Interviewer: The target is a YbaK/aminoacyl-tRNA synthetase-associated domain-containing protein, with this sequence: MTNEDMIYQLLDELGIAYDCLEHEPIFSVIEAAEKGIVLPGQQVKNLFLKNKKGRQFYLVILRDEKTADIRRLAEVLGEKRLSFANSSDLERLLQVQPGAVTPFGLLFDREHRVQLIVDEDVDASQTVGFHPFVNHRTLNIAYTDFLRFLEKAEHPARRIRC

The starting design is a 76-residue minibinder: NEEEEELEDALYDKLIARFDRLQKLYKKYYKLIKGGTKLTPEQIEAYKTAYKRQQEAYENYDELAEELEEEEEEDN

Computed backbone of the complex, before any changes:
Amino acid sequence: MTNEDMIYQLLDELGIAYDCLEHEPIFSVIEAAEKGIVLPGQQVKNLFLKNKKGRQFYLVILRDEKTADIRRLAEVLGEKRLSFANSSDLERLLQVQPGAVTPFGLLFDREHRVQLIVDEDVDASQTVGFHPFVNHRTLNIAYTDFLRFLEKAEHPARRIRC
Amino acid sequence: NEEEEELEDALYDKLIARFDRLQKLYKKYYKLIKGGTKLTPEQIEAYKTAYKRQQEAYENYDELAEELEEEEEEDN
Repeated sequence: MTNEDMIYQLLDELGIAYDCLEHEPIFSVIEAAEKGIVLPGQQVKNLFLKNKKGRQFYLVILRDEKTADIRRLAEVLGEKRLSFANSSDLERLLQVQPGAVTPFGLLFDREHRVQLIVDEDVDASQTVGFHPFVNHRTLNIAYTDFLRFLEKAEHPARRIRC
Repeated sequence: NEEEEELEDALYDKLIARFDRLQKLYKKYYKLIKGGTKLTPEQIEAYKTAYKRQQEAYENYDELAEELEEEEEEDN
């Protein structure tokens, strides 16, 4: 069973409704617009960061139009510095590749090395779109249902103004 | 190992600065796209190039540190 099949099965078991959109592989909203793909709902981006020692990781979700202040975020999180995790970290901890980063990968973080951060401006009354481990599909789910997934994954979101 | 720490600090500052520039470019073009403006091929390529360089920096940290230390920087 692929990771994509696993996440569909889990969402069905949780009774979480989702809209699955097929599209060409994309890495950003700009590339989607260039290819003529229209993605409905609240669009977010995923940043995968680590502390200096490489022992604590942070998956940060914020709206596509916002900027993240990495130095400010480090202060709020109690870290001296935050840097970007690399593709090896993504694969090892979340079983994702660059371009298909998704919080669904938190299911694989059994040692809880990754803390989920959701920017306060992410609108909890809307849907959010996440890749199901492949970059040619996007699942739109209600934010409140995303929280139910996070409860199952035992990775509660920490709301921080990024 | 003070020399390694100083190199790490300098590289960190440069990587954060490049990330900040990427975010500003992304935000600018995102607003244009949502407002119905079609980006030029040059604007699209500039964004893609910045994204790729950021990913390469994190995959080749040691090699990139030498490169960035030796490069003349244009104020980017």

How does it sit?

Designer: Every structure and outcome here is computed, and none is measured. The binder's first helix makes most of the contact. Its Asp9 and Asp13 form salt bridges with target Arg81 and Arg71, its Ile16 and Phe19 meet a hydrophobic patch around target Ile70, and its Tyr12 and Gln23 hydrogen-bond to the target backbone. Farther along, its Tyr26, Tyr29 and Tyr30 lie across target Val29, Ile30, Asp64 and Glu65. The second helix also reaches target Ile30 and Phe84.

Interviewer: Each step alters the best binder so far, the parent. What does phenylalanine in place of Ile16 do?

Designer: It is predicted to be strongly deleterious. The isoleucine rests against target Ile70, while the variant cannot be placed reliably on the target. A rigid ring may be too bulky for that space, although both side chains are hydrophobic.

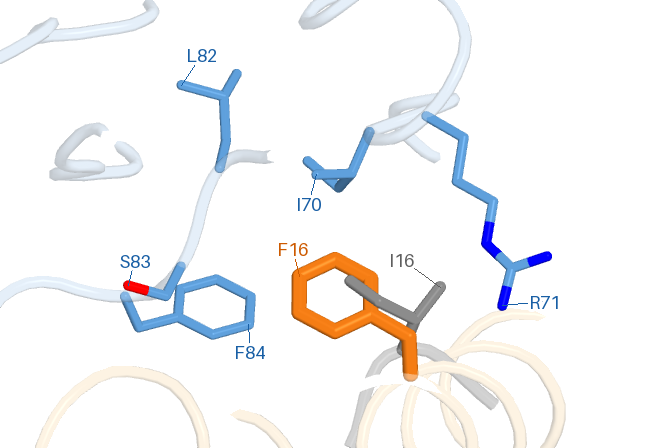
Phenylalanine (orange) in place of binder Ile16 (gray), with target residues including Ile70, Leu82 and Phe84 in blue. The close-ups each come from a single predicted structure, whose polar contacts are dashed; only those that persist from model to model count as bonds in the text.

Interviewer: And glutamate in place of Tyr47, on the second helix?

Designer: That is predicted to be neutral, so the parent stays. The tyrosine lies against target Ser28 and Ile30; glutamate still touches Ile30 and hydrogen-bonds to Ser28. The polar contact may make up for the lost ring, though contacts also come and go elsewhere.

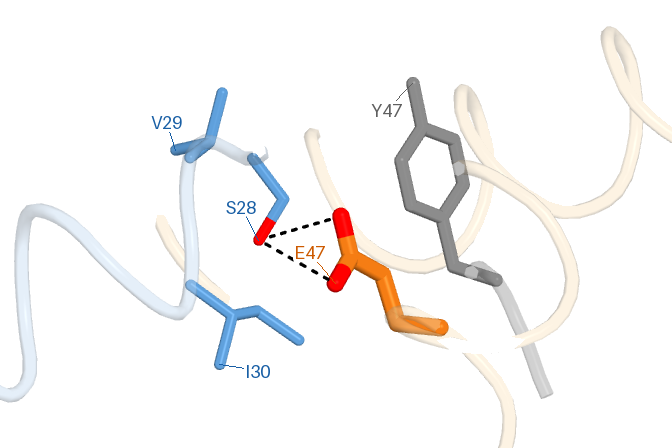
Glutamate in place of binder Tyr47, beside target Ser28, Val29 and Ile30.

Interviewer: What about glutamate in place of Gln54?

Designer: The calculation is essentially indifferent, and glutamine stays. It only grazes target Phe84, and glutamate makes no lasting contact, so there seems little to lose or gain.

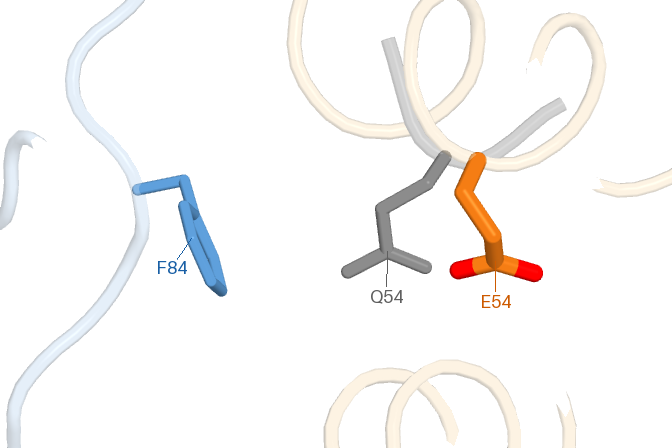
Glutamate in place of binder Gln54, with target Phe84.

Interviewer: How about isoleucine in place of Glu8, arginine in place of Tyr12 and alanine in place of Tyr58, together?

Designer: The calculation strongly disfavors them and finds no dependable binding arrangement. In the parent, Glu8 is peripheral, Tyr12 lies against target Arg81 and bonds to the backbone of target Leu82, and Tyr58 meets target Phe84. Removing both rings and putting a positive charge near Arg81 could each hurt, but their effects cannot be separated.

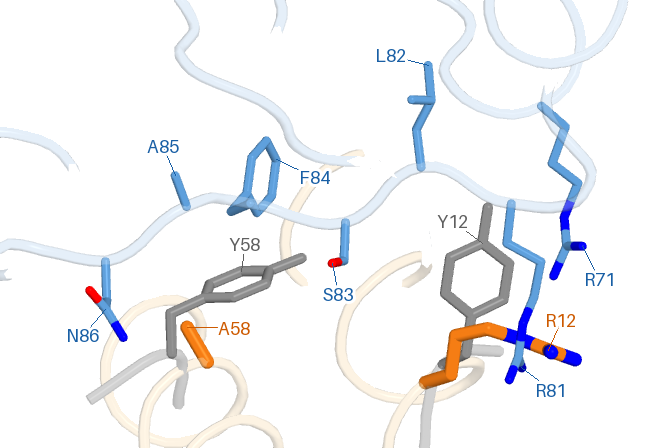
Arginine in place of binder Tyr12 and alanine in place of Tyr58, overlaid on the parent's pose near target Arg81, Leu82 and Phe84.

Interviewer: What follows from threonine in place of Gln23?

Designer: The variant is predicted to bind more weakly, and its placement is uncertain. Glutamine reaches target Thr67 and Ala68, hydrogen-bonding to the latter's backbone. Threonine is probably too short for that, and its branched side chain suits a helix less well.

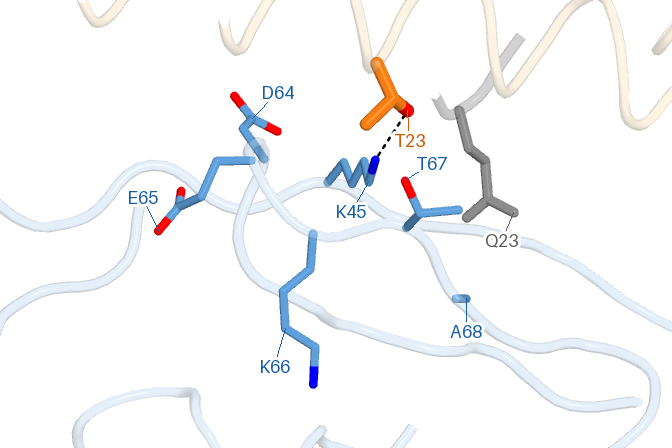
Threonine in place of binder Gln23, near target Lys45, Thr67 and Ala68.

Interviewer: And alanine in place of Glu8?

Designer: It is predicted to be highly beneficial, and this becomes the parent. Glutamate only brushes target Lys52 and Arg81, and alanine only brushes Arg81, so local contacts explain little. Elsewhere, binder Leu15 now meets target Phe84, binder Glu69 meets target Lys53, and binder Glu73 pairs with target Arg55. Alanine may steady the helix in a very acidic stretch.

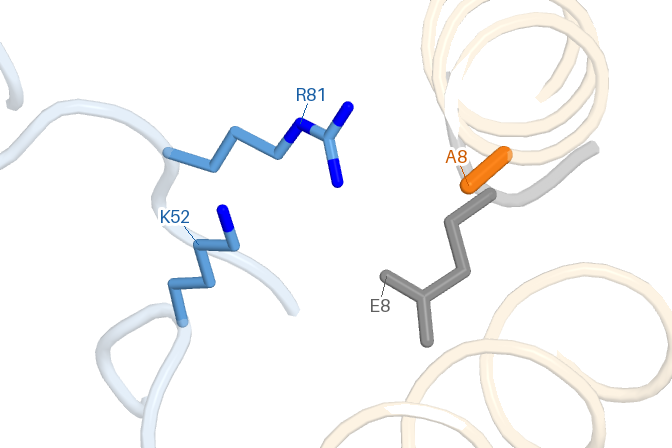
Alanine in place of binder Glu8, near target Lys52 and Arg81.

Interviewer: What does arginine in place of Gln54 do?

Designer: Predicted binding becomes much weaker. Where glutamine hardly engages the target, arginine forms a salt bridge and a backbone hydrogen bond with target Asp64, but comes close to the positive target Lys45. The binder shifts, and its Leu15 and Phe19 lose target Phe84 and Leu47, respectively. Repulsion and lost packing probably outweigh the new bonds.

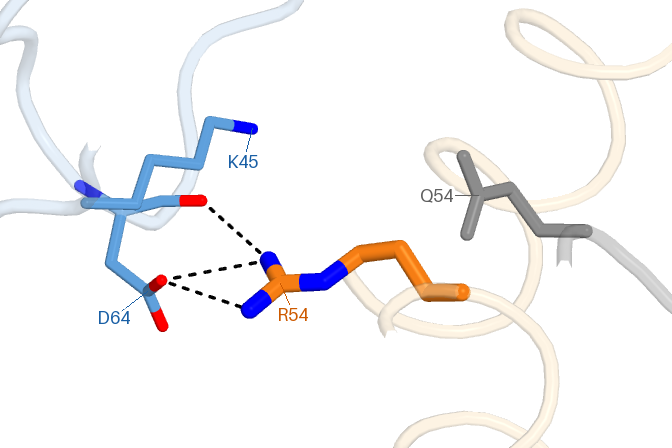
Arginine in place of binder Gln54, with the parent overlaid on the new pose, near target Lys45 and Asp64.

Interviewer: And lysine in place of Tyr30?

Designer: The calculation favors it, and it is carried forward. Tyrosine lies against target Val29, Asp64 and Glu65. Lysine keeps the first two contacts and adds a salt bridge to Asp64, while binder Tyr12 gains contact with target Arg71. A flexible chain with a positive tip plausibly suits this acidic edge better than a ring.

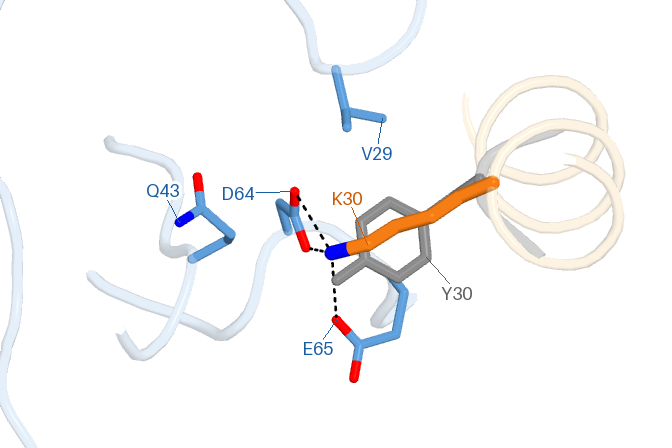
Lysine in place of binder Tyr30, beside target Val29, Asp64 and Glu65.

Interviewer: What about methionine in place of Lys27?

Designer: That is strongly disfavored by the calculation. Lysine only skims target Glu65 and Thr67. Methionine settles against Glu65, but binder Tyr12, Tyr26 and Tyr29 lose contact with target Arg71, Glu65 and Ile30, respectively. The lysine's charge may help near this acidic loop even without close contact, at least in this parent.

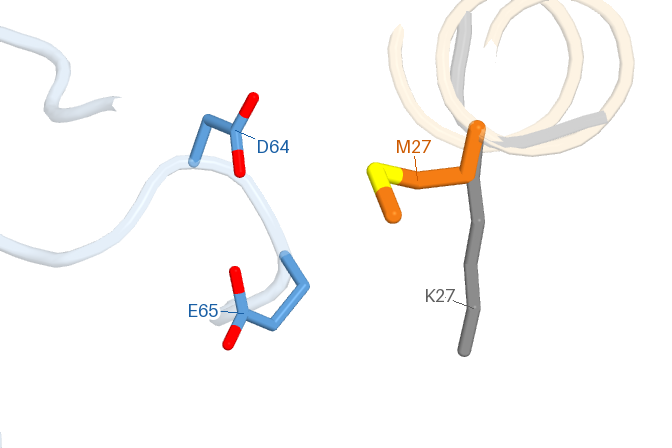
Methionine in place of binder Lys27, with the parent overlaid on the new pose, near target Asp64 and Glu65.

Interviewer: Take asparagine in place of Tyr26, histidine in place of Lys30 and leucine in place of Tyr61. What happens?

Designer: The combination is predicted to be very deleterious. Asparagine bonds to the backbone of target Asp64 but lacks the tyrosine's broad packing. Histidine hydrogen-bonds to Asp64 where lysine has a salt bridge. Leucine gives up the bond to target Arg81 and the contact with target Ser83 that Tyr61 makes. Any of these losses could contribute.

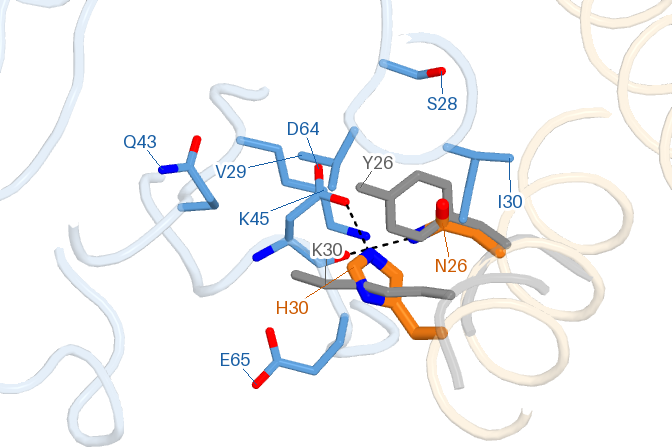
Asparagine in place of binder Tyr26 and histidine in place of Lys30, near target Val29, Ile30, Asp64 and Glu65.

Interviewer: And leucine in place of Lys27?

Designer: This variant is predicted to bind far more weakly. Like methionine, leucine rests on target Glu65, which lysine only skims. The binder moves, gaining some contacts, but its Tyr12, Leu15 and Tyr26 part from target Arg71, Phe84 and Val29. Closer local packing seems to come at the expense of the wider fit.

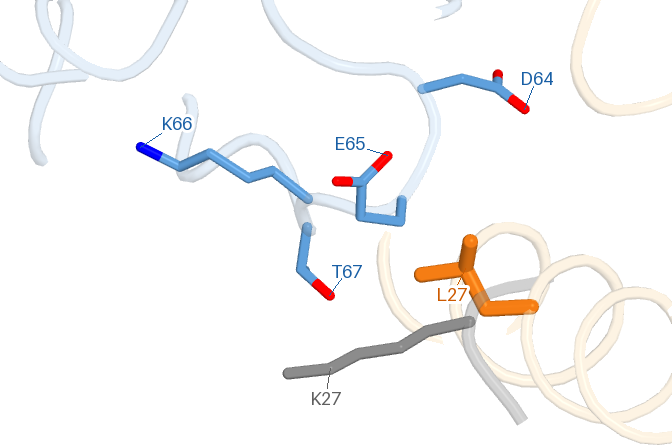
Leucine in place of binder Lys27, beside target Asp64 through Thr67.

Interviewer: What does asparagine in place of Tyr29 do?

Designer: The calculation heavily disfavors it. The tyrosine covers target Ile30, and with asparagine no trustworthy complex emerges. A small polar side chain probably shields that hydrophobic residue poorly, and may also weaken the helix.

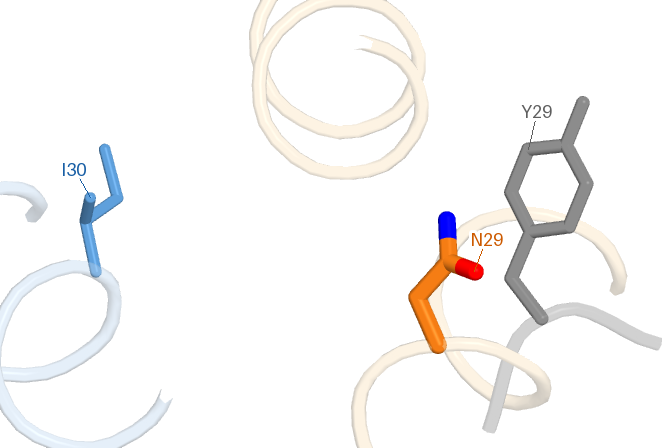
Asparagine in place of binder Tyr29, with target Ile30.

Interviewer: How about isoleucine in place of Lys30?

Designer: The prediction is neutral, and lysine stays. Isoleucine touches target Val29, Asp64 and Glu65 without the salt bridge, but binder Lys34 now pairs with Asp64. That may compensate, suggesting the charge need not come from position 30 itself.

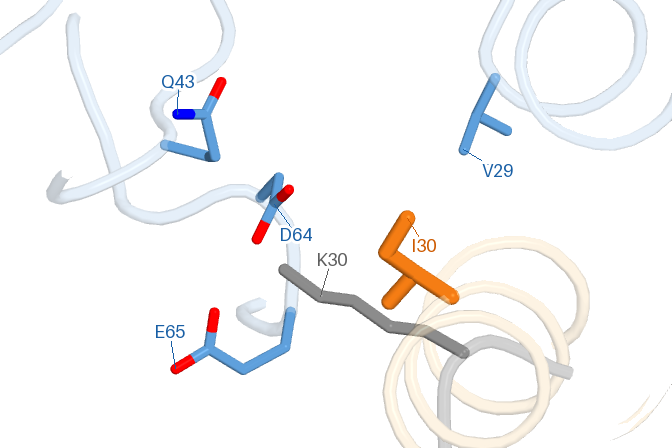
Isoleucine in place of binder Lys30, beside target Val29, Asp64 and Glu65.

Interviewer: What of glutamate in place of Leu15, arginine in place of the binder's Lys52 and phenylalanine in place of Gln54?

Designer: This design is predicted to bind more tightly, and all three substitutions enter the parent. Leucine touches target Phe84, whereas glutamate hydrogen-bonds to its backbone and lies against target Ser83. Phenylalanine makes real contact with Phe84, which glutamine only grazes. Position 52 has no lasting contact either way. Engaging Phe84 with both a polar group and a ring is a plausible explanation, but no substitution can be credited alone.

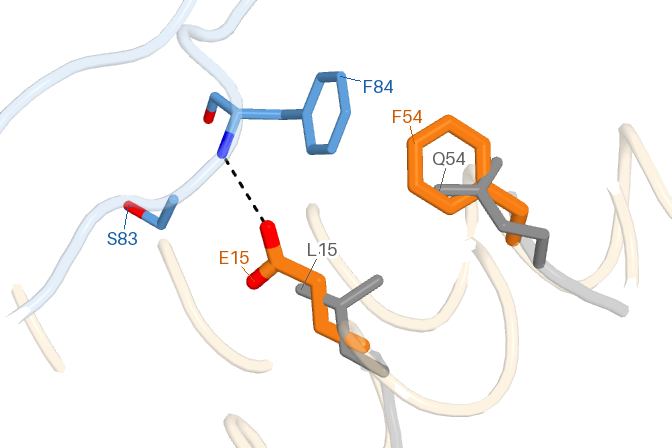
Glutamate in place of binder Leu15 and phenylalanine in place of Gln54, with target Ser83 and Phe84.

Interviewer: And glutamate in place of Lys14, phenylalanine in place of Tyr26 and leucine in place of Lys27?

Designer: Together they are predicted to be neutral, so the parent is unchanged. Position 14 stays off the interface. Phenylalanine loses the hydrogen bond to target Asp64 but adds contact with target Val29, and leucine again meets target Glu65. The contacts do not explain why leucine, so costly alone in an earlier parent, is tolerated here.

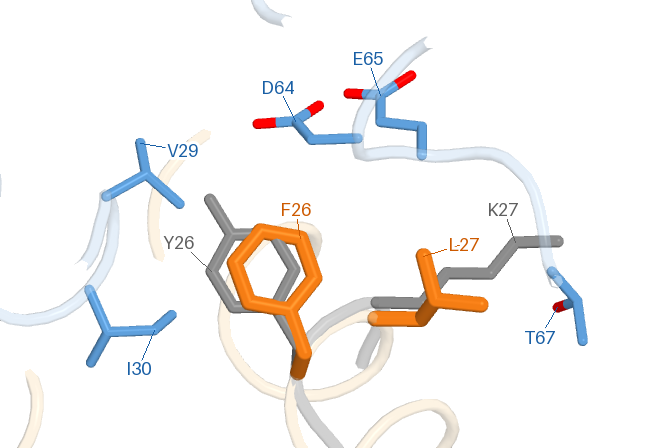
Phenylalanine in place of binder Tyr26 and leucine in place of Lys27, near target Val29, Ile30, Asp64 and Glu65.

Interviewer: What comes of leucine in place of Tyr12, histidine in place of Tyr26 and histidine in place of Leu39?

Designer: They are predicted to be severely deleterious, leaving no credible placement. In the parent, Tyr12 spans target Arg71 and Arg81 through Ser83, Tyr26 bonds to target Asp64, and both Tyr26 and the loop residue Leu39 touch target Ile30. Leucine cannot reproduce Tyr12's hydrogen bond, and histidines may cover Ile30 poorly, but the blame cannot be divided.

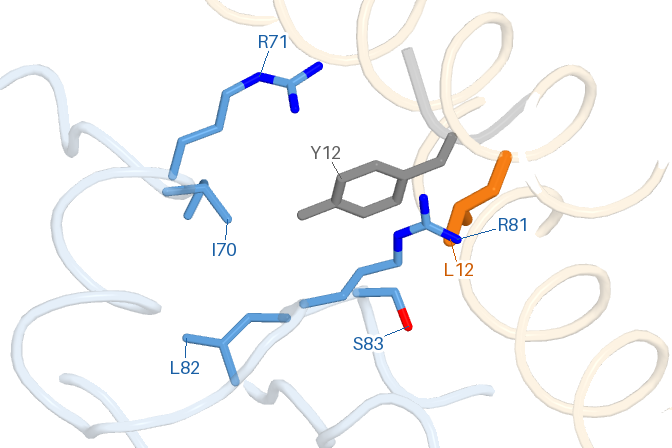
Leucine in place of binder Tyr12, overlaid on the parent's pose near target Arg71, Arg81, Leu82 and Ser83.

Interviewer: And phenylalanine in place of Tyr26 by itself?

Designer: Alone, it is strongly disfavored by the calculation. The ring still meets target Ile30 and Asp64 and adds Val29, but without the hydroxyl it cannot bond to Asp64. Binder Gln23 also loses its bond to target Lys45, and binder Lys30 and Lys34 lose their salt bridges to target Glu65. The hydroxyl may organize this polar network, although the neutral combination containing phenylalanine suggests its importance depends on the surrounding sequence.

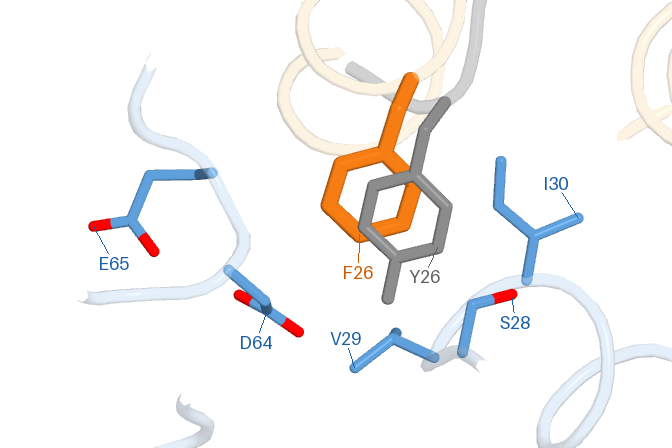
Phenylalanine in place of binder Tyr26, near target Val29, Ile30, Asp64 and Glu65.

Interviewer: Which design comes out best overall?

Designer: The one carrying Ala8, Glu15, Lys30, Arg52 and Phe54. It is predicted to bind much more tightly than the starting design, with a confidently modelled interface. Its sequence is: NEEEEELADALYDKEIARFDRLQKLYKKYKKLIKGGTKLTPEQIEAYKTAYRRFQEAYENYDELAEELEEEEEEDN

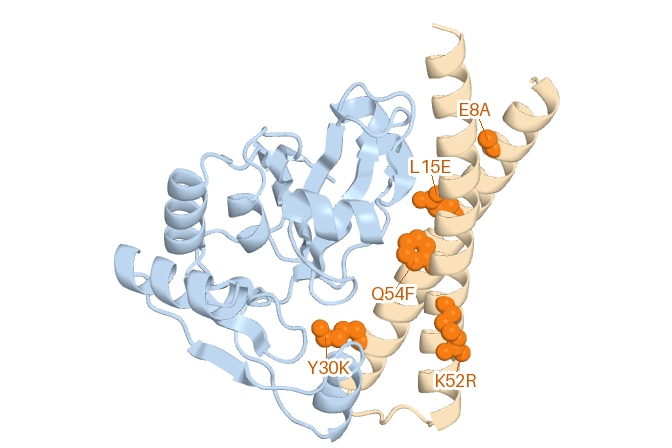
The whole final complex, with the target pale blue, the binder pale orange and side chains that differ from the start as orange spheres.

Interviewer: So what does this target want from a binder?

Designer: The predictions favor a closely fitted hydrophobic center, with binder Ile16 and Phe19 against target Ile70, and rings at binder positions 19, 54 and 58 around target Phe84. Beside it, they favor side chains long enough to hydrogen-bond to the target backbone, as binder Tyr12, Glu15 and Gln23 do.

The flanks of the preferred model match the target's charges. Binder Asp9, Asp13, Asp62 and Glu73 face target Arg81, Arg71, Lys50 and Arg55, while binder Lys30 and Lys34 face the target's acidic Asp64 and Glu65 loop, though isoleucine serves about as well at 30. The calculation also prefers alanine at binder position 8 and tyrosines at 26 and 29.

It disfavors a bulky ring at 16, short polar replacements at 23 or 29, and arginine at 54 near target Lys45. As single substitutions, removing the hydroxyl at 26 or making 27 hydrophobic is also predicted to be costly, even though each adds local packing.